# Mutating a minibinder against V-type ATP synthase subunit D

The target is subunit D of the V-type ATP synthase from Lactobacillales.

Target sequence: MEVNHTPTKGNLMQVEKTLRLSKNGHELMDRKRMILMNEIMSLVQKAKKVQEQLKEAYQKAYECLFEAQGEIGLHTIADWAQDVPQSDSLSLKVRSVMGSEVPEVDYQAEAMQPAYSFSQTTTKMDEARIAFEAVKDLEMQLAQVENAAYRLASNIQKTQKRVNALKNITIPQLQDAQRDISSALEEKEREEFTRLKVVKRILTAKDEAQKERMQSEA

Starting minibinder sequence: SKEEKERILKILRELLEEVRKAAKEGDKDRVFELVIEILFIVIKYARDSDEALDILWESFKIWKSVQ

Predicted starting complex, target first:
């Protein structure tokens, strides 16, 4: 920002106006930072609550899955003992979410194709599926809250850059200009006062000369 | 990795100490900048760590105390 230092009363008034607006803008941005930071704190608190709920949901989902896997494995072993193959694989992925790692289930269902009790296995698999749908729902909520917190933090960072520019650059430059212009105007007034003293001396000398001329005509 | 998480926690602990120092000096702008930096690190690198979240909450409390 280029600030005009020309020593005129008009420019001084403009600099003072801009300085006042800049200080008011800085104060407004301070209030905006406080509001946004409080919103971020609320989102972080909500994310922590969802994260705790997610840990509980995962524990329940794993219990349901292991119960279903045990049912499948027992039936599969009995059926396959005659003819062989053994396969039941479950792959767990660990996913990092705000403040905790959250496993994901990559379910291979090779054992589900062998002949085993459909009604019992289907019920246990349905319970596990419902439990993991609850996990996925909570993961979605957590991602939404984290994304909202990230967007708010980015907005706050932009506000902070503006606050820093006002505080460290713009306002000091205007304050320097105000001082420079004020000092130059005071010096200009002193010079004008000196000129007025010279003019008064000349006028006084003219009055004395005229008085002497009038007196001698007497 | 466990080693990477420990390095991140060390950085967060150091940043929290800088928050405390800036708060003692009354530098509200510096406290704010440090708290935002802690937040970005926690979101990006340490969201599964209870200690990282505790550091973040302590930094929020310090920020609130200097307002």
């Amino acid at each position: 920002m280029e600030v005009n230092h020309t020593p005129t009363k008009g420019n001084l008034m403009q600099v003072e106006k801009t300085l006042r607006l800049s200080k008011n803008g800085h104060e407004l941005m301070d209030r905006k930072r406080m509001i946004l930071m409080n919103e971020i704190m609320s989102l972080v608190q909500k994310a922590k609550k969802v994260q705790e709920q997610l840990k509980e949901a995962y524990q329940k989902a794993y219990e349901c899955l292991f119960e279903a896997q045990g049912e499948i494995g027992l039936h599969t072993i009995a059926d396959w003992a005659q003819d062989v193959p053994q396969s039941d694989s479950l792959s767990l992925k660990v996913r990092s979410v705000m403040g905790s790692e959250v496993p994901e289930v990559d379910y291979q269902a090779e054992a589900m194709q062998p002949a085993y009790s459909f009604s019992q296995t289907t019920t246990k698999m349905d319970e596990a599926r419902i439990a993991f749908e609850a996990v996925k729902d909570l993961e979605m909520q957590l991602a939404q809250v984290e994304n909202a917190a990230y967007r708010l933090a980015s907005n706050i960072q932009k506000t902070q850059k503006r606050v820093n520019a006002l505080k460290n650059i713009t306002i000091p430059q205007l304050q320097d200009a105000q001082r420079d212009i004020s000092s130059a105007l005071e010096e200009k007034e002193r010079e004008e006062f000196t000129r007025l003293k010279v003019v008064k001396r000349i006028l006084t000398a003219k009055d004395e000369a005229q008085k002497e001329r009038m007196q001698s005509e007497a | 990795s466990k080693e990477e998480k420990e390095r991140i926690l060390k950085i967060l602990r150091e940043l929290l100490e800088e928050v405390r120092k800036a708060a003692k000096e009354g530098d509200k702008d510096r406290v704010f900048e440090l708290v935002i930096e802690i937040l970005f690190i926690v979101i990006k690198y340490a969201r599964d760590s209870d200690e990282a979240l505790d550091i973040l909450w302590e930094s929020f409390k310090i920020w609130k105390s200097v307002q």

Every structure here, and every verdict on whether a mutation strengthens, weakens or preserves binding, is computed rather than measured.

## The end of helix 2 and the adjoining loop

The first candidate carries R47P, in the loop after the binder's second helix. Once this mutation is made, the binder is predicted to grip the target more loosely than the starting design does. Arg47 forms a salt bridge with the target's Glu146 and a backbone hydrogen bond to its Gln51. Proline has no charge and restricts the backbone, either of which could matter, though the model cannot place it reliably. Arg47 stays.

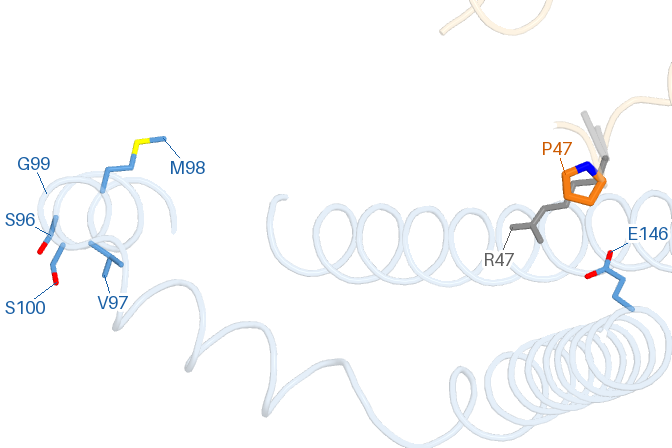
R47P, with the old side chain in gray, the new one in orange and target residues in blue, including Glu146 and the stretch from Ser96 to Ser100. Only one of the repeated predictions is pictured each time, with dashes for its possible hydrogen bonds; the text counts only contacts that most of the models share.

With V42Y, on helix 2, the binder's predicted affinity rises sharply. Val42 has no consistent contact with the target, while the longer tyrosine just reaches the target's Val44, Lys48 and Gln51. Elsewhere, binder Ile36 gains packing against target Gln157, and binder Asp50 forms a salt bridge with target Lys48. The tyrosine's own contacts are so light that some of the benefit may come from a better seating of the whole binder. This becomes the best design so far.

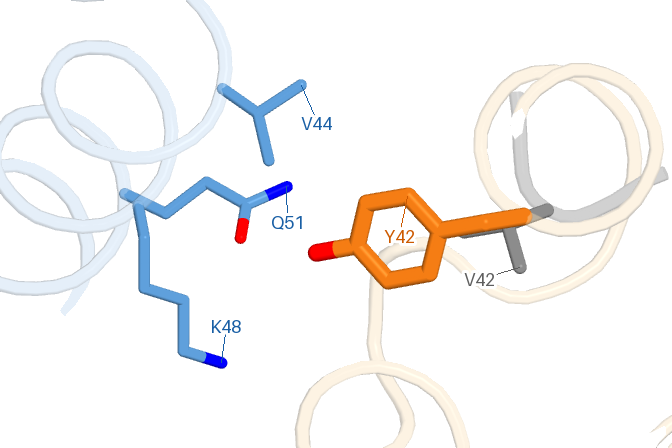
V42Y beside the target's Val44, Lys48 and Gln51.

Under R47E, back in the loop, computed affinity goes down. Arginine lies against the target's Glu146 and pairs with its charge, whereas glutamate brings a negative charge close to another. Binder Ile36 also loses its contact with target Gln157. Taken with the proline result, this suggests that the positive charge is useful here, and Arg47 is kept.

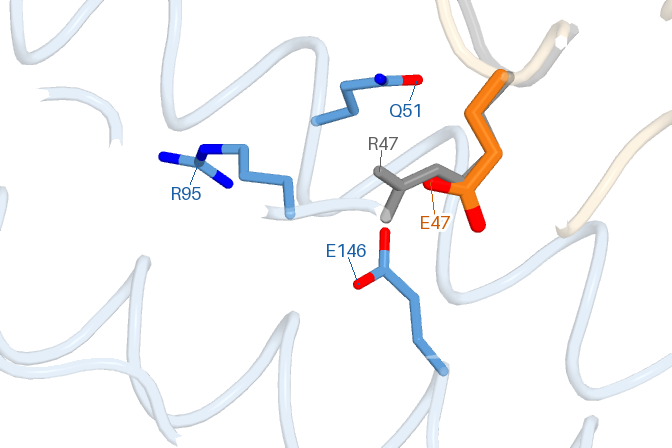
R47E with target residues Gln51, Arg95 and Glu146.

Once Y42L is made on helix 2, the binder is expected to hold the target less tightly than the best design so far. Like the original valine, leucine makes no lasting contact, so the light touch on the target's Val44, Lys48 and Gln51 disappears. A hydrophobic side chain alone seems insufficient, and the reach of the tyrosine is probably what counts. Tyr42 remains.

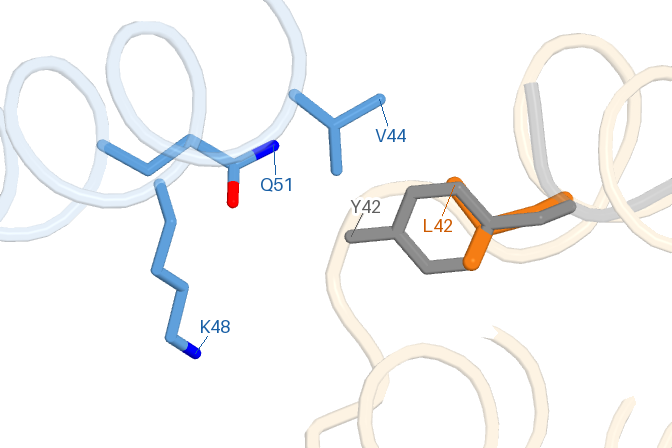
Y42L alongside Val44, Lys48 and Gln51 of the target.

## Along helix 3

With I62V, which trims a carbon from a helix 3 side chain, modelled affinity stays about where it was. Neither residue engages the target consistently, which probably explains why the difference matters so little. The mutation is not carried forward.

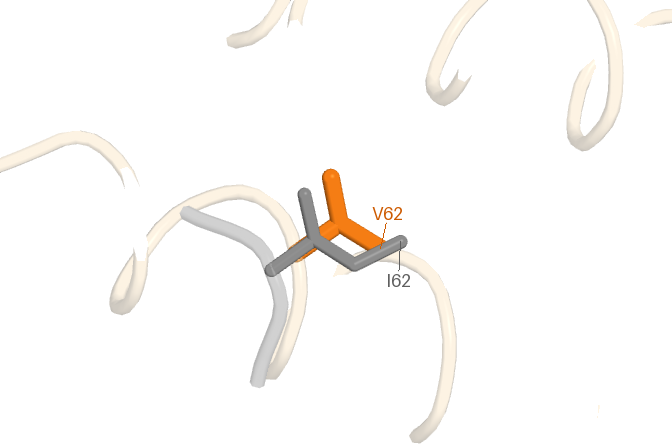
I62V on the binder, with no target residue near enough to be drawn.

Under L53M, predicted affinity holds roughly steady. Leu53 rests against the target's Lys48, whose long carbon stem can serve as a packing surface. Methionine keeps that contact and also reaches target Val44. The added contact brings no clear benefit, perhaps because a more flexible side chain costs more to hold in place. The design keeps Leu53.

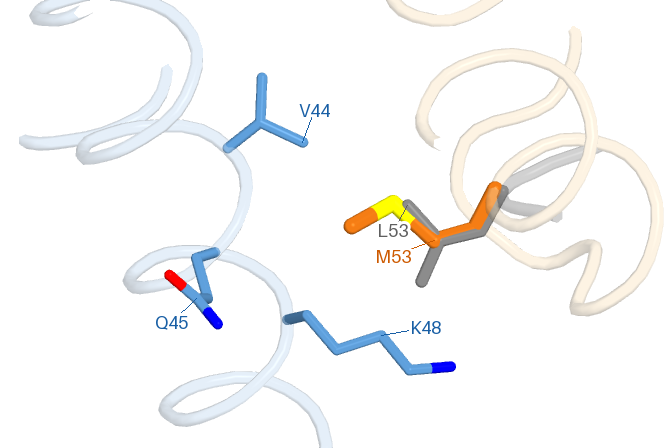
L53M near the target's Val44, Gln45 and Lys48.

Once L56F is made, a turn further along the helix, the predicted grip is far looser than that of the best design so far. Leucine and phenylalanine both sit against the target's Met41 and Val44, so their partners alone don't explain the drop. Over on helix 2, however, binder Ile36 loses target Gln157. One reading is that the rigid ring is too bulky for this spot and shifts the binder. Leu56 is retained.

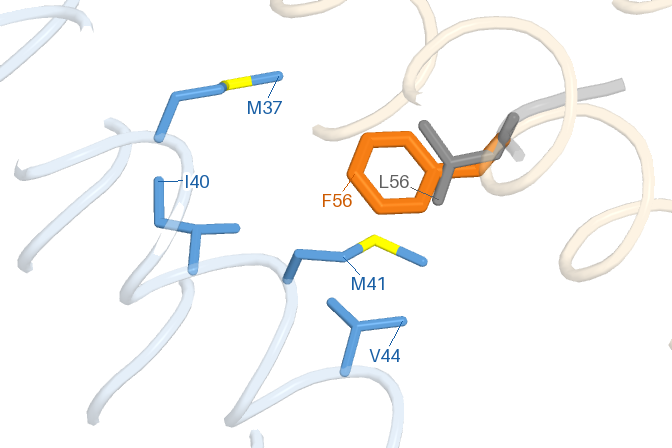
L56F with target residues Met37, Ile40, Met41 and Val44.

## The face of helix 2

With K44I, computed affinity is essentially unchanged. The binder's Lys44 only grazes the target's Tyr150, and isoleucine makes no regular contact at all. Neither that touch nor the positive charge appears to contribute much. Lys44 stays.

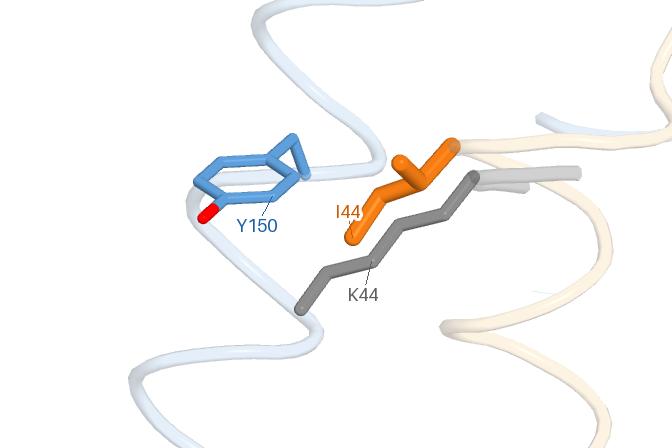
K44I next to the target's Tyr150.

Under I36H, predicted affinity goes down steeply. Ile36 nestles against the target's Met37, Ile156 and Gln157. Histidine keeps these neighbours and adds a hydrogen bond to the backbone of target Ala153, while binder Phe60 loses contact with target Asn38. Burying a polar ring against methionine and isoleucine means stripping away its water, and the new hydrogen bond probably cannot repay that cost. Ile36 is kept.

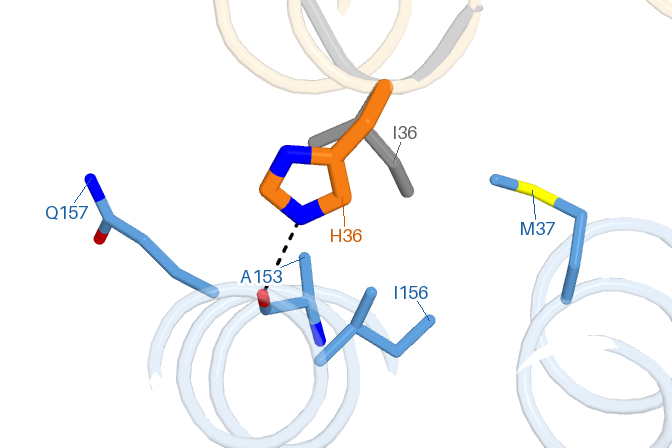
I36H among target residues Met37, Ala153, Ile156 and Gln157.

Once D29L is made, near the start of helix 2, the binder is expected to grip far more loosely than the best design so far. Asp29 sits close to the like charge of target Asp30, but it also forms salt bridges with the target's Arg33 and Lys167. Leucine can offer those basic residues no charge, and its modelled position is uncertain. Losing the bridges likely outweighs any relief from repulsion, and Asp29 remains.

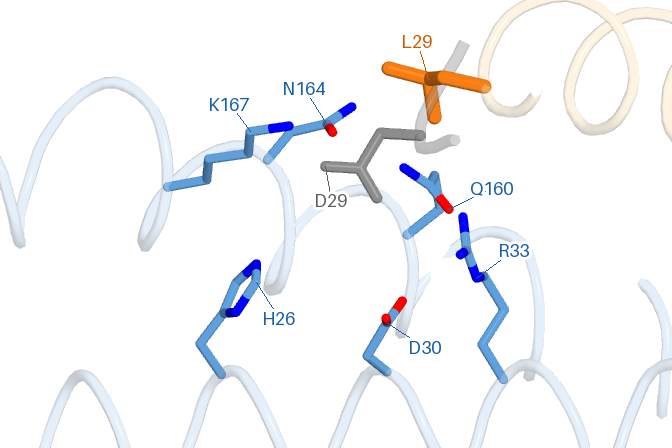
D29L with nearby target residues, including Asp30, Arg33 and Lys167.

With F32M, the binder's predicted affinity rises. Phe32 lies against the target's Arg33, Met37, Ile156 and Gln160, and methionine retains all but Gln160. New packing appears elsewhere: binder Ile36 meets target Ala153, binder Phe60 meets target Ile40, and binder Trp63 meets target Asn38. In exchange, the binder gives up the hydrogen bond from Glu33 to target Asn164, the salt bridge from Asp50 to target Lys48, and the contact of Leu56 with target Met41.

A slimmer, more pliable side chain may let both helices settle more comfortably onto the target. Met32 joins Tyr42 in the best design so far.

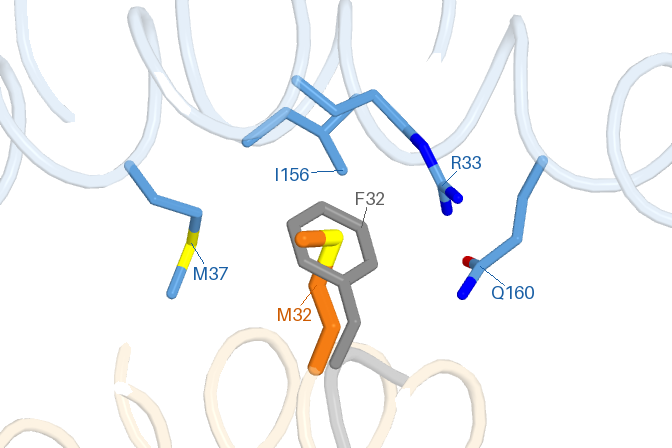
F32M against the target's Arg33, Met37, Ile156 and Gln160.

Under D29E, modelled affinity holds about level. The longer glutamate still pairs with target Arg33 and is no longer close to target Asp30, but it loses target Lys167, and binder Met32 slips off target Ile156. Meanwhile, binder Tyr42 gains a hydrogen bond to target Glu146, and the binder's Asp50 and Asp54 form salt bridges with the target's Lys55 and Lys48, respectively. These shifts seem to cancel. Compared with leucine, the result suggests that negative charge matters more here than exact length. The design keeps Asp29.

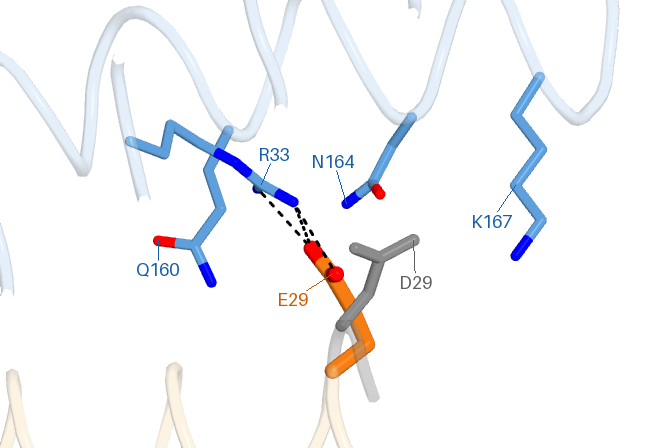
D29E with target residues Arg33, Gln160, Asn164 and Lys167.

## Large side chains on helices 2 and 3

Once W63Y is made, late in helix 3, the binder is predicted to hold on more loosely than the best design so far. Trp63 spreads across the target's Met34, Met37, Asn38 and Met41, while tyrosine reaches only Met37. Binder Phe60 also loses target Ile40, although binder Phe40 picks up target Ser154. This methionine-rich surface appears to suit the broad double ring of tryptophan, which stays.

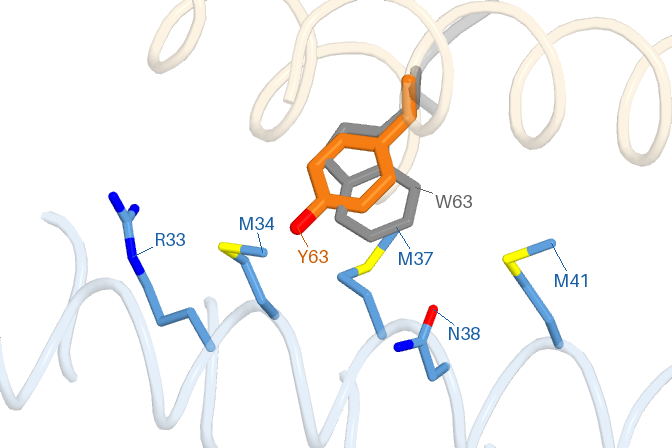
W63Y with target residues including Met34, Met37, Asn38 and Met41.

With F40G, which removes a helix 2 side chain altogether, computed affinity rises. Phe40 presses on the target's Tyr150, Ala153 and Gln157, whereas glycine only brushes Gln157. Binder Met32 trades target Ile156 for Met34, and binder Ile36 trades target Ala153 for Arg33 and Gln160. The backbone hydrogen bond between binder Arg47 and target Gln51 is lost.

The local contacts don't explain the gain, and glycine usually destabilizes a helix. Possibly the ring was propping helix 2 away from a better fit. Gly40 is carried forward with Met32 and Tyr42.

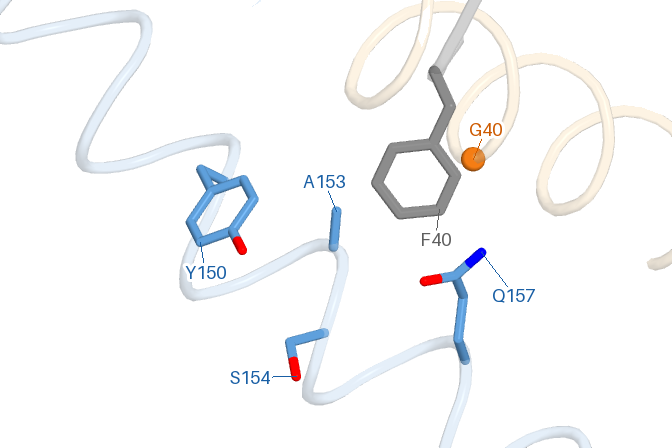
F40G facing the target's Tyr150, Ala153, Ser154 and Gln157.

Under M32Y, predicted affinity drops a long way. Met32 now fits against the target's Arg33, Met34 and Met37, while the model finds no dependable placement for tyrosine. Both phenylalanine and tyrosine fare worse than methionine, so the site plausibly prefers a flexible chain to a stiff aromatic ring. Met32 is retained.

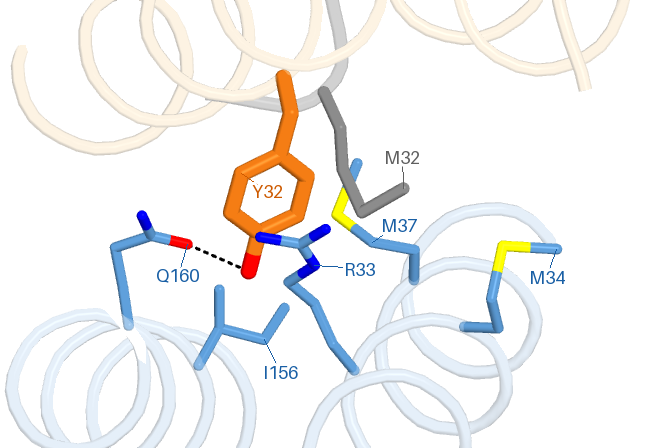
M32Y with target residues Arg33, Met34, Met37, Ile156 and Gln160.

## The two ends of helix 3

Once L53T is made, the expected grip is much weaker than that of the best design so far. In that design, Leu53 touches the target's Ala47, Lys48 and Gln51. Threonine keeps only Lys48, and binder Asp50 loses both its hydrogen bond and its packing with target Gln51. Since methionine is tolerated here, the position seems to need a fairly long nonpolar side chain. Threonine is short, polar and less suited to a helix. Leu53 stays.

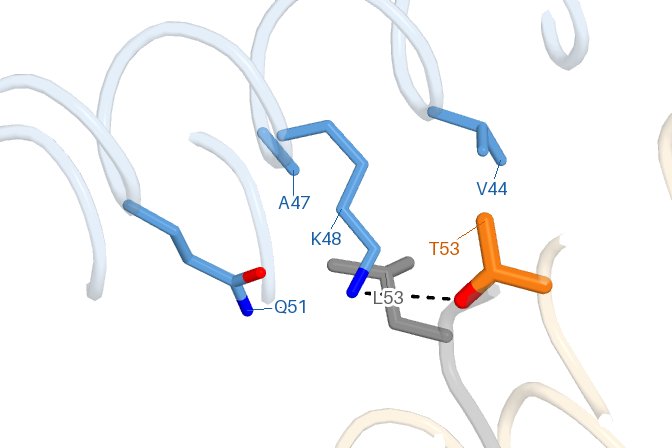
L53T near the target's Val44, Ala47, Lys48 and Gln51.

With K64W, modelled affinity falls sharply. Lys64 makes a hydrogen bond to the target's Asn38 and leans on its Met41, a combination that suits a carbon chain with a polar tip. Tryptophan cannot be positioned with any certainty, so the cause is unclear, but its bulk may prevent it from filling either role. Lys64 is kept.

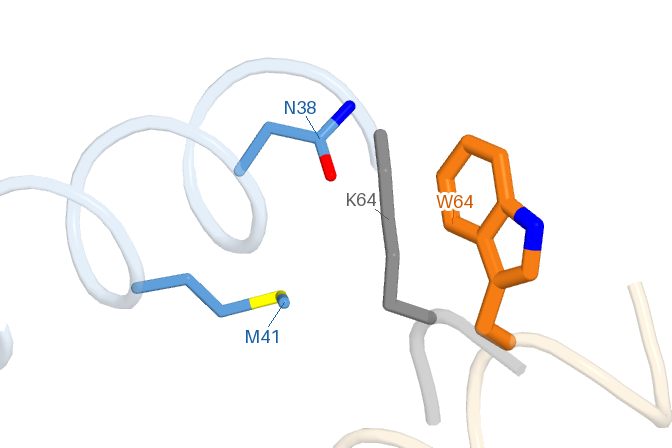
K64W beside the target's Asn38 and Met41.

## The whole interface

The best design overall carries F32M, F40G and V42Y. It is predicted to bind far better than the starting design, and its interface is modelled with confidence.

Final sequence: SKEEKERILKILRELLEEVRKAAKEGDKDRVMELVIEILGIYIKYARDSDEALDILWESFKIWKSVQ

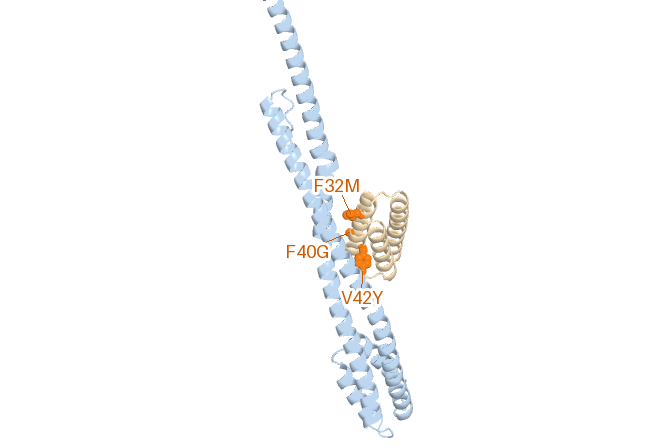
The final complex, with the target in pale blue, the binder in pale orange and the side chains that differ from the start as orange spheres.

The predictions favor a hydrophobic binder face laid over the target's Met34, Met37, Ile40, Met41 and Val44 and extending toward its Ile156. On the binder, that means flexible methionine at 32, nonpolar isoleucine at 36, leucine or methionine at 53, leucine at 56 and broad tryptophan at 63. The binder's Val35, Leu39, Ile43, Trp57 and Phe60 also pack into the interface, although no candidate tests them. Glycine is preferred to phenylalanine at 40, and tyrosine to valine or leucine at 42, even though neither makes much direct contact.

Around this core, the predictions favor matched polar groups: an acidic residue at binder position 29 facing the target's Arg33 and Lys167, and lysine at 64 beside the target's Asn38. Arginine at 47 is preferred in the designs where it is tested, though its pairing with target Glu146 is not among the final design's main contacts.

The binder changes they disfavor are aromatic rings at 32, 56 and 64, histidine at 36, threonine at 53, a smaller ring at 63, loss of the charge at 29, and proline or glutamate at 47.